Reshaping a nanobody against a carboxymuconolactone decarboxylase-like protein

The starting design is a nanobody that sits against the largely helical surface of a carboxymuconolactone decarboxylase-like domain-containing protein from Bacillota. All structures and binding effects described here come from a prediction model, not from experiments.

Target, possibly one domain of the full protein: MSYIDERKENGEMNKELVKSAPEIMKAFGDLHAEYTKESATTLVEKEMVALGISITIKCIPCMLAHITSFKKAGGTREQLVDVIKTCILMNGGPGTAYGAKALKMYDELD

Starting nanobody: QVQLVESGGGLVQAGGSLRLSCAASGSISSYYAVGWYRQAPGKQRELVAAILSDGGINYADSVKGRFTLSRDNAKNTVYLQMNSLKPEDTAVYYCNVLYFLEYWGQGTQVTVSS

A model of the two together, with the target as the first chain:
């Protein structure tokens, strides 16, 4: 299954979660909207931090979502490689394993 | 749920113009990104243009200077003005929004004849 397919599947599961828990999921959406407002950091910078966290906690769905947001904001493959270097410095082997997955997501996701 | 309704596709001669519209059921000012992707036969779907939550607009290099993305927040509608169209622009164009979840329109065909 490709990362495009996996992202689509995650989106459909999350739609069912929204139907089941609409109030908490609306509050989460409002948190997301607040996070993305203009501030001291650019959207690309925000997504680079989110990717560093997502790789570190090994959250594949988080990585799929933030690679998507990162690419929409104009994040480059070279910037992603720099995030991965930080993950390797701080996490070692898992940084390489999940960093490699993030690169493949970047190359596969539209 | 976000519902997207696309319009404005069609057949046009090279050098011509089209304007695509996408009406969203929710407030587009709260979305992380709203815009357009396209997919030509046998090719991977690609970003054409997106308006981001900070007001910035990203364009694919292949369309810069020819396409203009704009929005009308009161109508929850985003527009893609496509000028100086080339046969290479022939594709199905998809409206796309990203809140914390991603939503796609059904697509509208744009065909540019030589």
């Amino acid at each position: 299954m490709s990362y495009i397919d996996e992202r689509k599947e995650n989106g459909e599961m999350n739609k069912e979660l929204v139907k089941s828990a609409p109030e908490i999921m609306k509050a989460f959406g409002d948190l997301h909207a607040e996070y993305t407002k203009e501030s001291a950091t650019t959207l690309v910078e925000k997504e680079m931090v989110a990717l560093g966290i997502s790789i570190t906690i090994k959250c594949i769905p988080c990585m799929l979502a933030h690679i998507t947001s990162f690419k929409k904001a104009g994040g480059t493959r070279e910037q992603l490689v720099d995030v991965i270097k930080t993950c390797i410095l701080m996490n070692g082997g898992p940084g390489t394993a999940y960093g490699a997955k993030a690169l493949k997501m970047y190359d596969e996701l539209d | 749920q976000v519902q997207l309704v696309e319009s404005g596709g069609g057949l046009v001669q090279a050098g011509g113009s089209l304007r695509l519209s996408c009406a969203a059921s929710g407030s587009i000012s709260s979305y992380y990104a709203v815009g357009w992707y396209r997919q030509a036969p046998g090719k991977q779907r690609e970003l054409v243009a997106a308006i981001l939550s900070d007001g910035g607009i990203n364009y694919a290099d292949s369309v810069k200077g020819r396409f203009t993305l704009s929005r009308d927040n009161a109508k929850n509608t985003v527009y893609l003005q496509m000028n100086s169209l080339k046969p290479e622009d022939t594709a199905v164009y998809y409206c796309n929004v990203l809140y914390f979840l991603e939503y796609w329109g059904q697509g509208t065909q744009v065909t540019v004849s030589s």

Residues are numbered sequentially along each chain, without an antibody numbering scheme. The binder's CDR3 loop lies across the target's N14, K15 and the stretch around F28. CDR1 and CDR2 meet the target near T36 and L43, while the framework reaches its C-terminal end. Each variant carries one or more replacements in the binder and is compared with the reference, the best design up to that point.

Problem: What does L52→R do in CDR2?

Solution: Predicted binding is much weaker, and the model finds no reliable pose. The binder's L52 rests against the target's L43, K72 and A73. Arginine probably suits this spot poorly because it brings a positive charge to nonpolar side chains and a lysine.

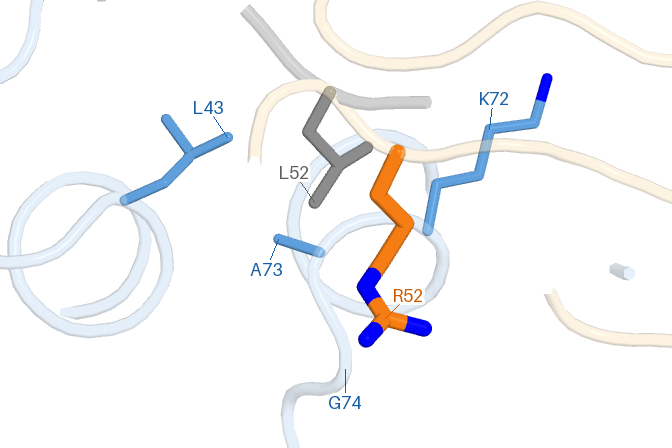
L52→R near target L43, K72, A73 and G74, with the old side chain gray, the new one orange and target residues blue. Here and below, any dashes link polar atoms that lie close in one sampled model; the text follows the consensus of the predictions, so the two can differ.

Problem: How does E102→D fare in CDR3?

Solution: It makes predicted binding much weaker. Glutamate forms salt bridges with the target's R7 and K72, whereas aspartate only grazes K15 and K72. The binder's F100 also loses contact with target G29. The charge is unchanged, so the likely problem is reach: aspartate is one carbon shorter.

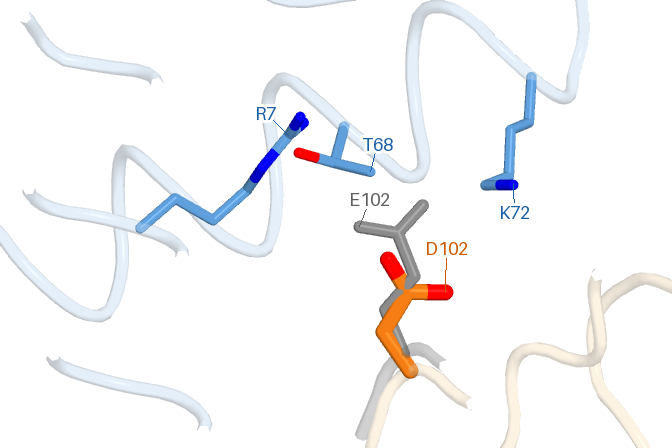
E102→D with target R7, T68 and K72.

Problem: What follows from L52→I/S53→F/L101→V?

Solution: Much weaker binding is predicted, with no dependable placement. In the reference, binder S53 hydrogen-bonds to the backbone of target T36, and L101 lies against target N14 and K15. Phenylalanine removes the serine's hydroxyl and adds bulk, while both leucines give way to side chains branched nearer the backbone. Their separate effects cannot be told apart.

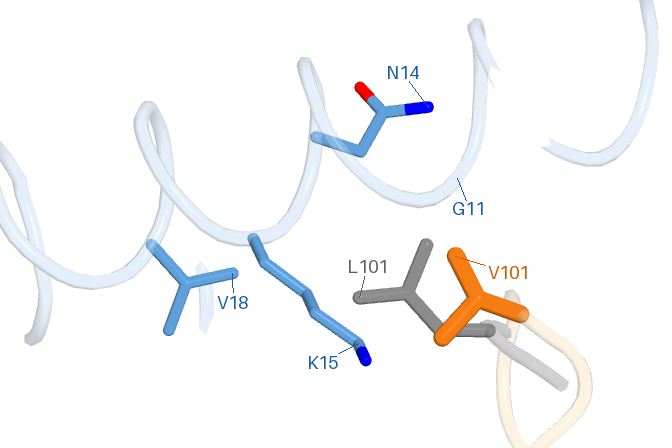
L101→V laid onto the reference pose, with target G11, N14, K15 and V18.

Problem: What happens with N96→E?

Solution: Predicted binding is weaker. The asparagine's hydrogen bond to target K72 becomes a salt bridge, but the binder's Y37 loses contact with target D110, and its Q44 loses a hydrogen bond to the backbone of target E108. Since binder E102 already pairs with K72, another acid may add little while disturbing the framework's fit.

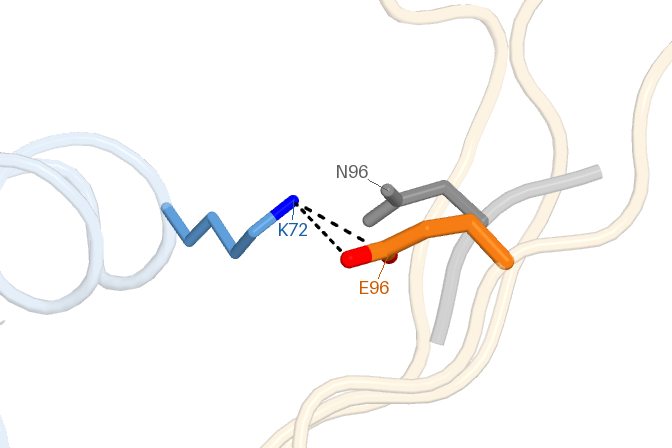
N96→E with target K72.

Problem: How does A33→H/F100→G/E102→R compare with the reference?

Solution: Its predicted binding is far weaker, and its pose is uncertain. Binder A33 only brushes target K72, but F100 covers target V18, M25, F28, G29 and H32. Glycine gives up that side-chain packing, and R102 puts a positive charge where glutamate paired with target R7 and K72. Either could be costly, as could the larger histidine.

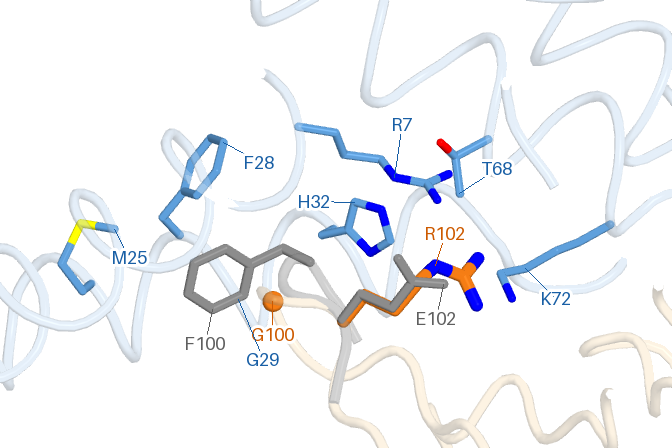
F100→G and E102→R laid onto the reference pose, with target R7, F28, H32 and K72 among the residues drawn.

Problem: What is the effect of Y99→S/F100→V/Y103→L?

Solution: The prediction is much weaker binding, without a trustworthy pose. Binder Y99 touches target G29 and hydrogen-bonds to its backbone, F100 covers the patch around target F28, and Y103 leans on target K15. Shrinking all these rings together plausibly leaves CDR3 too little surface to pack with, though no single replacement can be blamed.

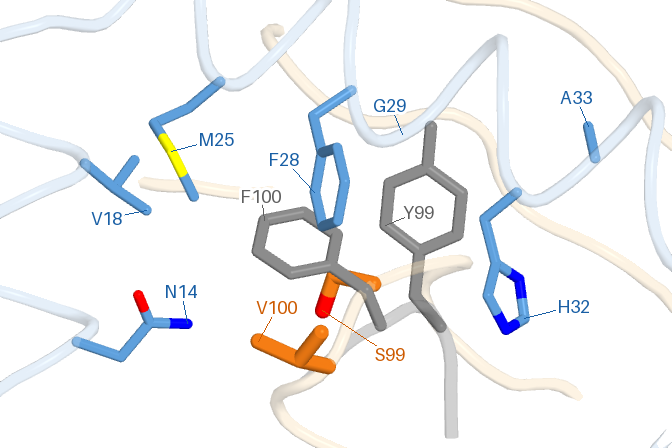
F100→V and Y99→S near target V18, M25, F28, G29 and H32.

Problem: Where does D54→S in CDR2 lead?

Solution: It leads to much weaker predicted binding. Serine touches target L43 just as aspartate does, and the only contact lost is the distant hydrogen bond from binder Q44 to target E108. The contacts do not explain a drop this large.

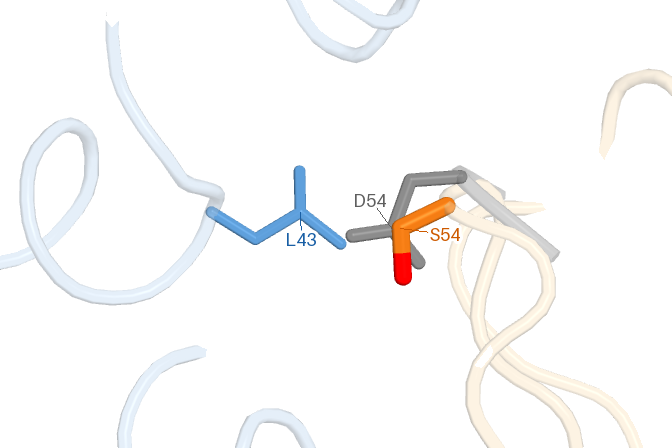
D54→S with target L43.

Problem: What comes of Y32→R/L52→Y/F100→T?

Solution: Predicted binding is far weaker, and no convincing complex forms. The binder's Y32 nestles among the target's H32, T36, L43, E47 and S69, hydrogen-bonding to E47 and the S69 backbone. This variant trades that ring for a flexible charge, enlarges position 52 and puts a small polar residue on the target's F28 patch. Any of these could upset the packing.

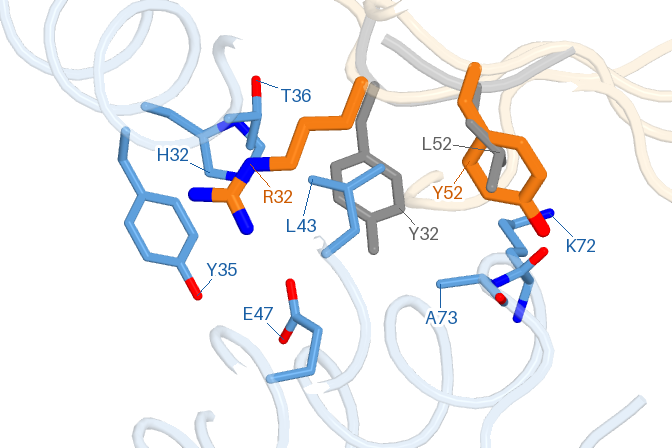
Y32→R and L52→Y laid onto the reference pose, with target H32, T36, L43, E47, K72 and A73.

Problem: What does L101→W do?

Solution: Binding is predicted to be much weaker, with no reliable pose. Leucine lies along the helix bearing target N14 and K15. Tryptophan is also hydrophobic, so its large, rigid ring system is the likelier difficulty.

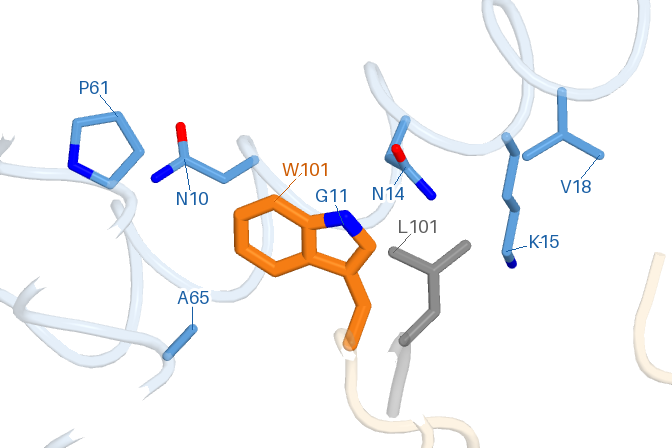
L101→W near target G11, N14, K15, V18 and A65.

Problem: How does S30→R fare in CDR1?

Solution: Predicted binding is stronger. Serine hardly reaches target A33, while arginine forms a salt bridge with target D30. Binder S53 gains packing against target T36, and Q44 loses its bond to target E108. The gain probably comes from pairing an unused acid at little cost to existing packing. This variant becomes the reference.

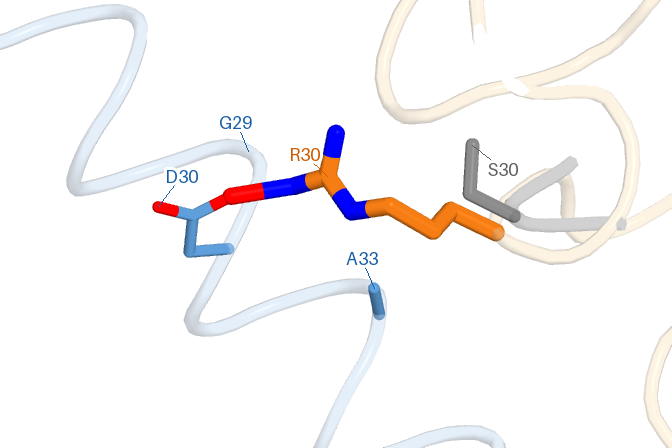
S30→R with target G29, D30 and A33.

Problem: What follows from Y32→W/N96→R/Y103→R?

Solution: Far weaker binding is predicted, and the binder cannot be placed with confidence. Tryptophan lacks the hydroxyl that tyrosine offers target E47. The arginines replace residues that contact target K72 and K15, so they may be repelled by those lysines. The individual contributions remain unresolved.

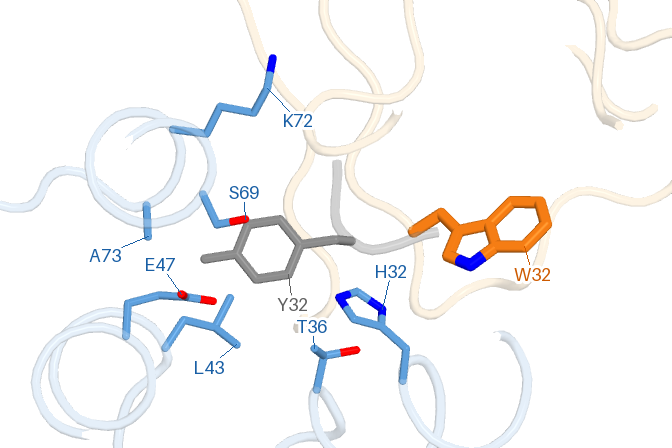
Y32→W laid onto the reference pose, with target H32, T36, L43, E47 and S69.

Problem: What happens with L52→V/F100→Y/E102→F?

Solution: Predicted binding is much weaker, leaving no credible pose. Valine shortens the side chain facing target L43, and tyrosine adds a hydroxyl near target F28. Phenylalanine cannot keep the salt bridge from binder E102 to target K72. That loss would fit the E102→D result, but it is not isolated here.

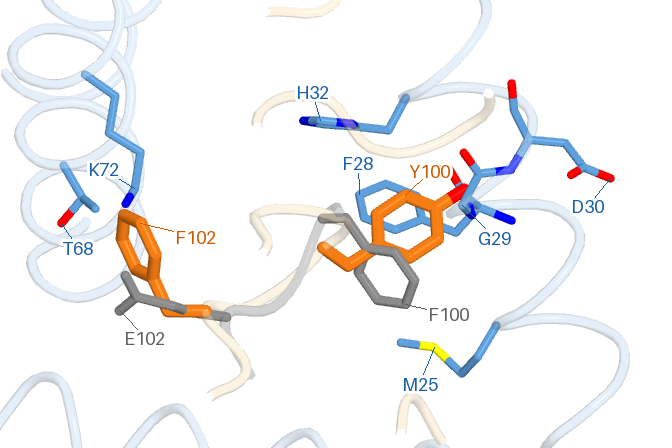
F100→Y and E102→F laid onto the reference pose, with target M25, F28, H32 and K72 among the residues drawn.

Problem: What is the effect of N96→G?

Solution: The model predicts much weaker binding and settles on no pose. Glycine removes the hydrogen bond to target K72 and may loosen the base of CDR3. Together with N96→E, this suggests that a neutral polar side chain suits the position.

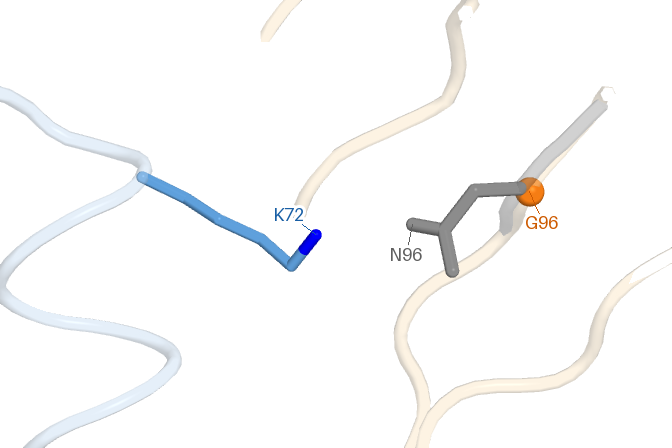
N96→G laid onto the reference pose, with target K72.

Problem: How does Y32→R behave on its own?

Solution: Predicted binding is far weaker. Arginine forms a salt bridge with target E47, hydrogen-bonds to target H32 and S69, and still touches T36, but it gives up the ring's packing against L43. Binder L52 loses contact with target K72, and Y99 and F100 lose interactions with target G29, despite small gains elsewhere. The ring's shape seems to matter more than the new charge pair.

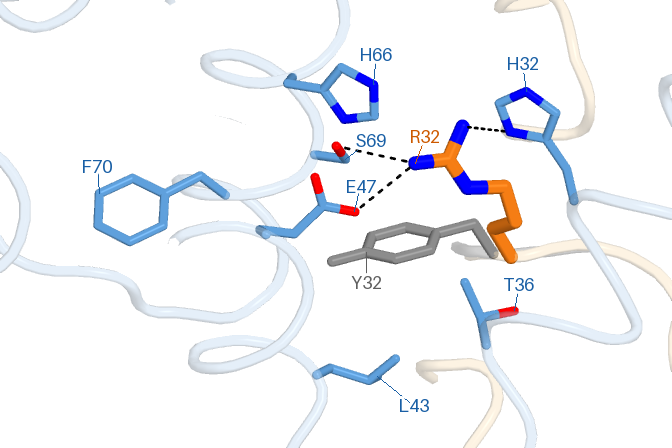
Y32→R with target H32, T36, L43, E47 and S69.

Problem: What comes of R30→S/F100→R/L101→D?

Solution: This combination gives much weaker predicted binding and no dependable pose. It undoes the salt bridge to target D30 and puts charges on the CDR3 positions that pack against target F28, N14 and K15. The starting design docks with serine at position 30, so suspicion falls on the CDR3 pair, where burying charges is probably costly.

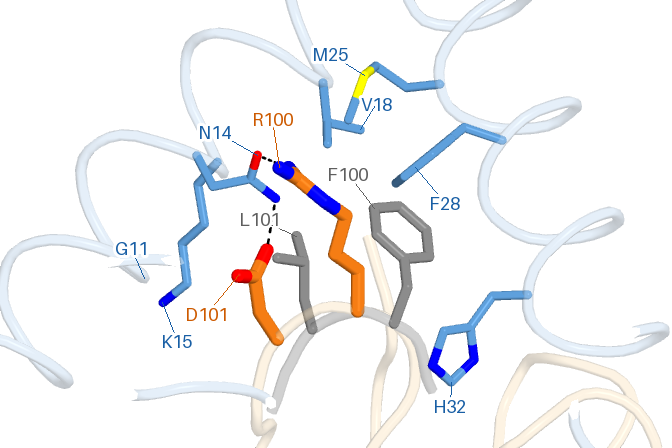
F100→R and L101→D near target N14, K15, V18, M25, F28 and H32.

Problem: Where does Y99→R lead?

Solution: Stronger binding is predicted. Tyrosine's contacts with target G29 give way to a salt bridge with target D30, which binder R30 relinquishes. Binder Q44 regains its bond to target E108, and R45 and D54 pack against target D110 and E38 respectively, while Y32 loses packing with target E47. Reaching D30 from CDR3 may let the whole nanobody sit better. The new reference carries S30→R/Y99→R.

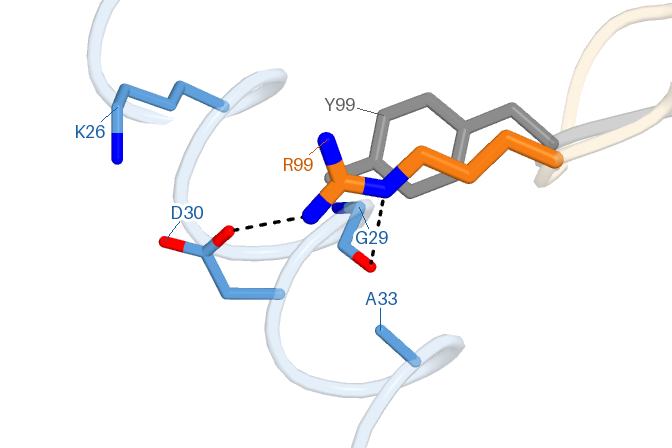
Y99→R with target K26, G29, D30 and A33.

Problem: What does S53→D do?

Solution: It makes predicted binding much weaker, with the pose left uncertain. Serine fits against target T36 and hydrogen-bonds to its backbone. Aspartate normally cannot donate a hydrogen bond, and it would probably crowd a negative charge against the backbone and next to binder D54.

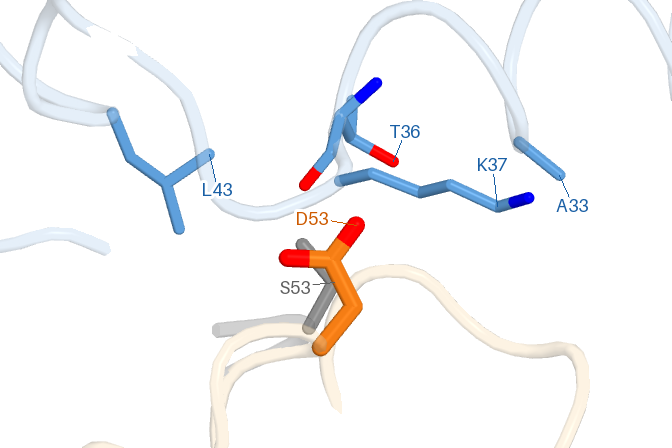
S53→D laid onto the reference pose, with target A33, T36, K37 and L43.

Problem: How does L98→Y/F100→L/L101→I fare?

Solution: Predicted binding is stronger. Where binder L98 packs against target S69 and K72, tyrosine packs against T68 and K72 and hydrogen-bonds to S69. L100 keeps target F28 and H32 but releases M25 and G29, and I101 stays against target N14 and K15. Binder S53 adds another hydrogen bond to target T36. The tyrosine is a plausible source of the gain, but the credit belongs to the set, which is carried forward.

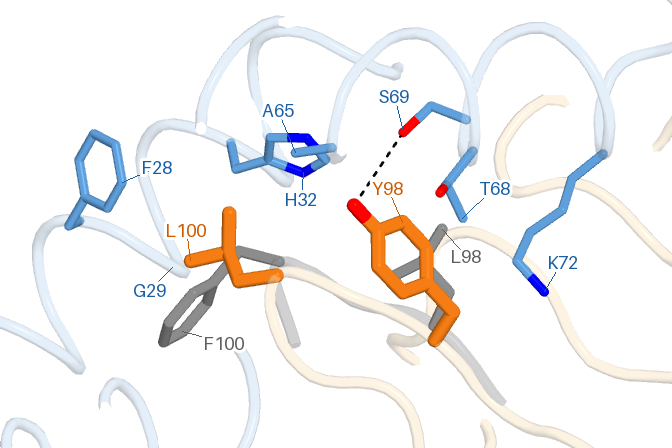
F100→L and L98→Y with target F28, H32, T68, S69 and K72.

The best design overall therefore carries S30→R/L98→Y/Y99→R/F100→L/L101→I. Its interface is modelled with confidence, and its predicted binding is much stronger than that of the start.

Final nanobody: QVQLVESGGGLVQAGGSLRLSCAASGSISRYYAVGWYRQAPGKQRELVAAILSDGGINYADSVKGRFTLSRDNAKNTVYLQMNSLKPEDTAVYYCNVYRLIEYWGQGTQVTVSS

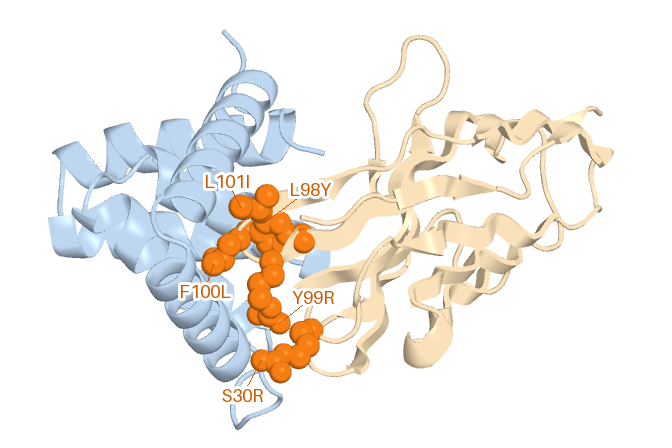
The final complex, with the target pale blue, the binder pale orange and side chains that differ from the start as orange spheres.

The predictions favor a binder that surrounds the target's K72. Binder Y37 and N96 hydrogen-bond to it, N58 bonds to its backbone, Y98 packs against it, and a full-length glutamate at 102 pairs with both it and target R7. Beside this hub, they favor tyrosine at binder position 32, leucine at 52 against target L43 and A73, serine at 53 against target T36, and aspartate at 54. Framework Q44 and R45 hold the target's end at E108 and D110.

In CDR3, the predictions favor hydrophobic side chains of moderate size, phenylalanine or leucine at 100 over target F28 and H32, and leucine or isoleucine at 101 along target N14 and K15. Arginines at binder positions 30 and 99 each help when introduced near target D30, although neither salt bridge appears among the final model's contacts.

The changes to avoid are charge at binder positions 32, 52 and 53, tryptophan at 101, serine at 54, a shorter acid at 102, and glycine or glutamate at 96. On this target, a new salt bridge appears to pay only when the surrounding fit survives.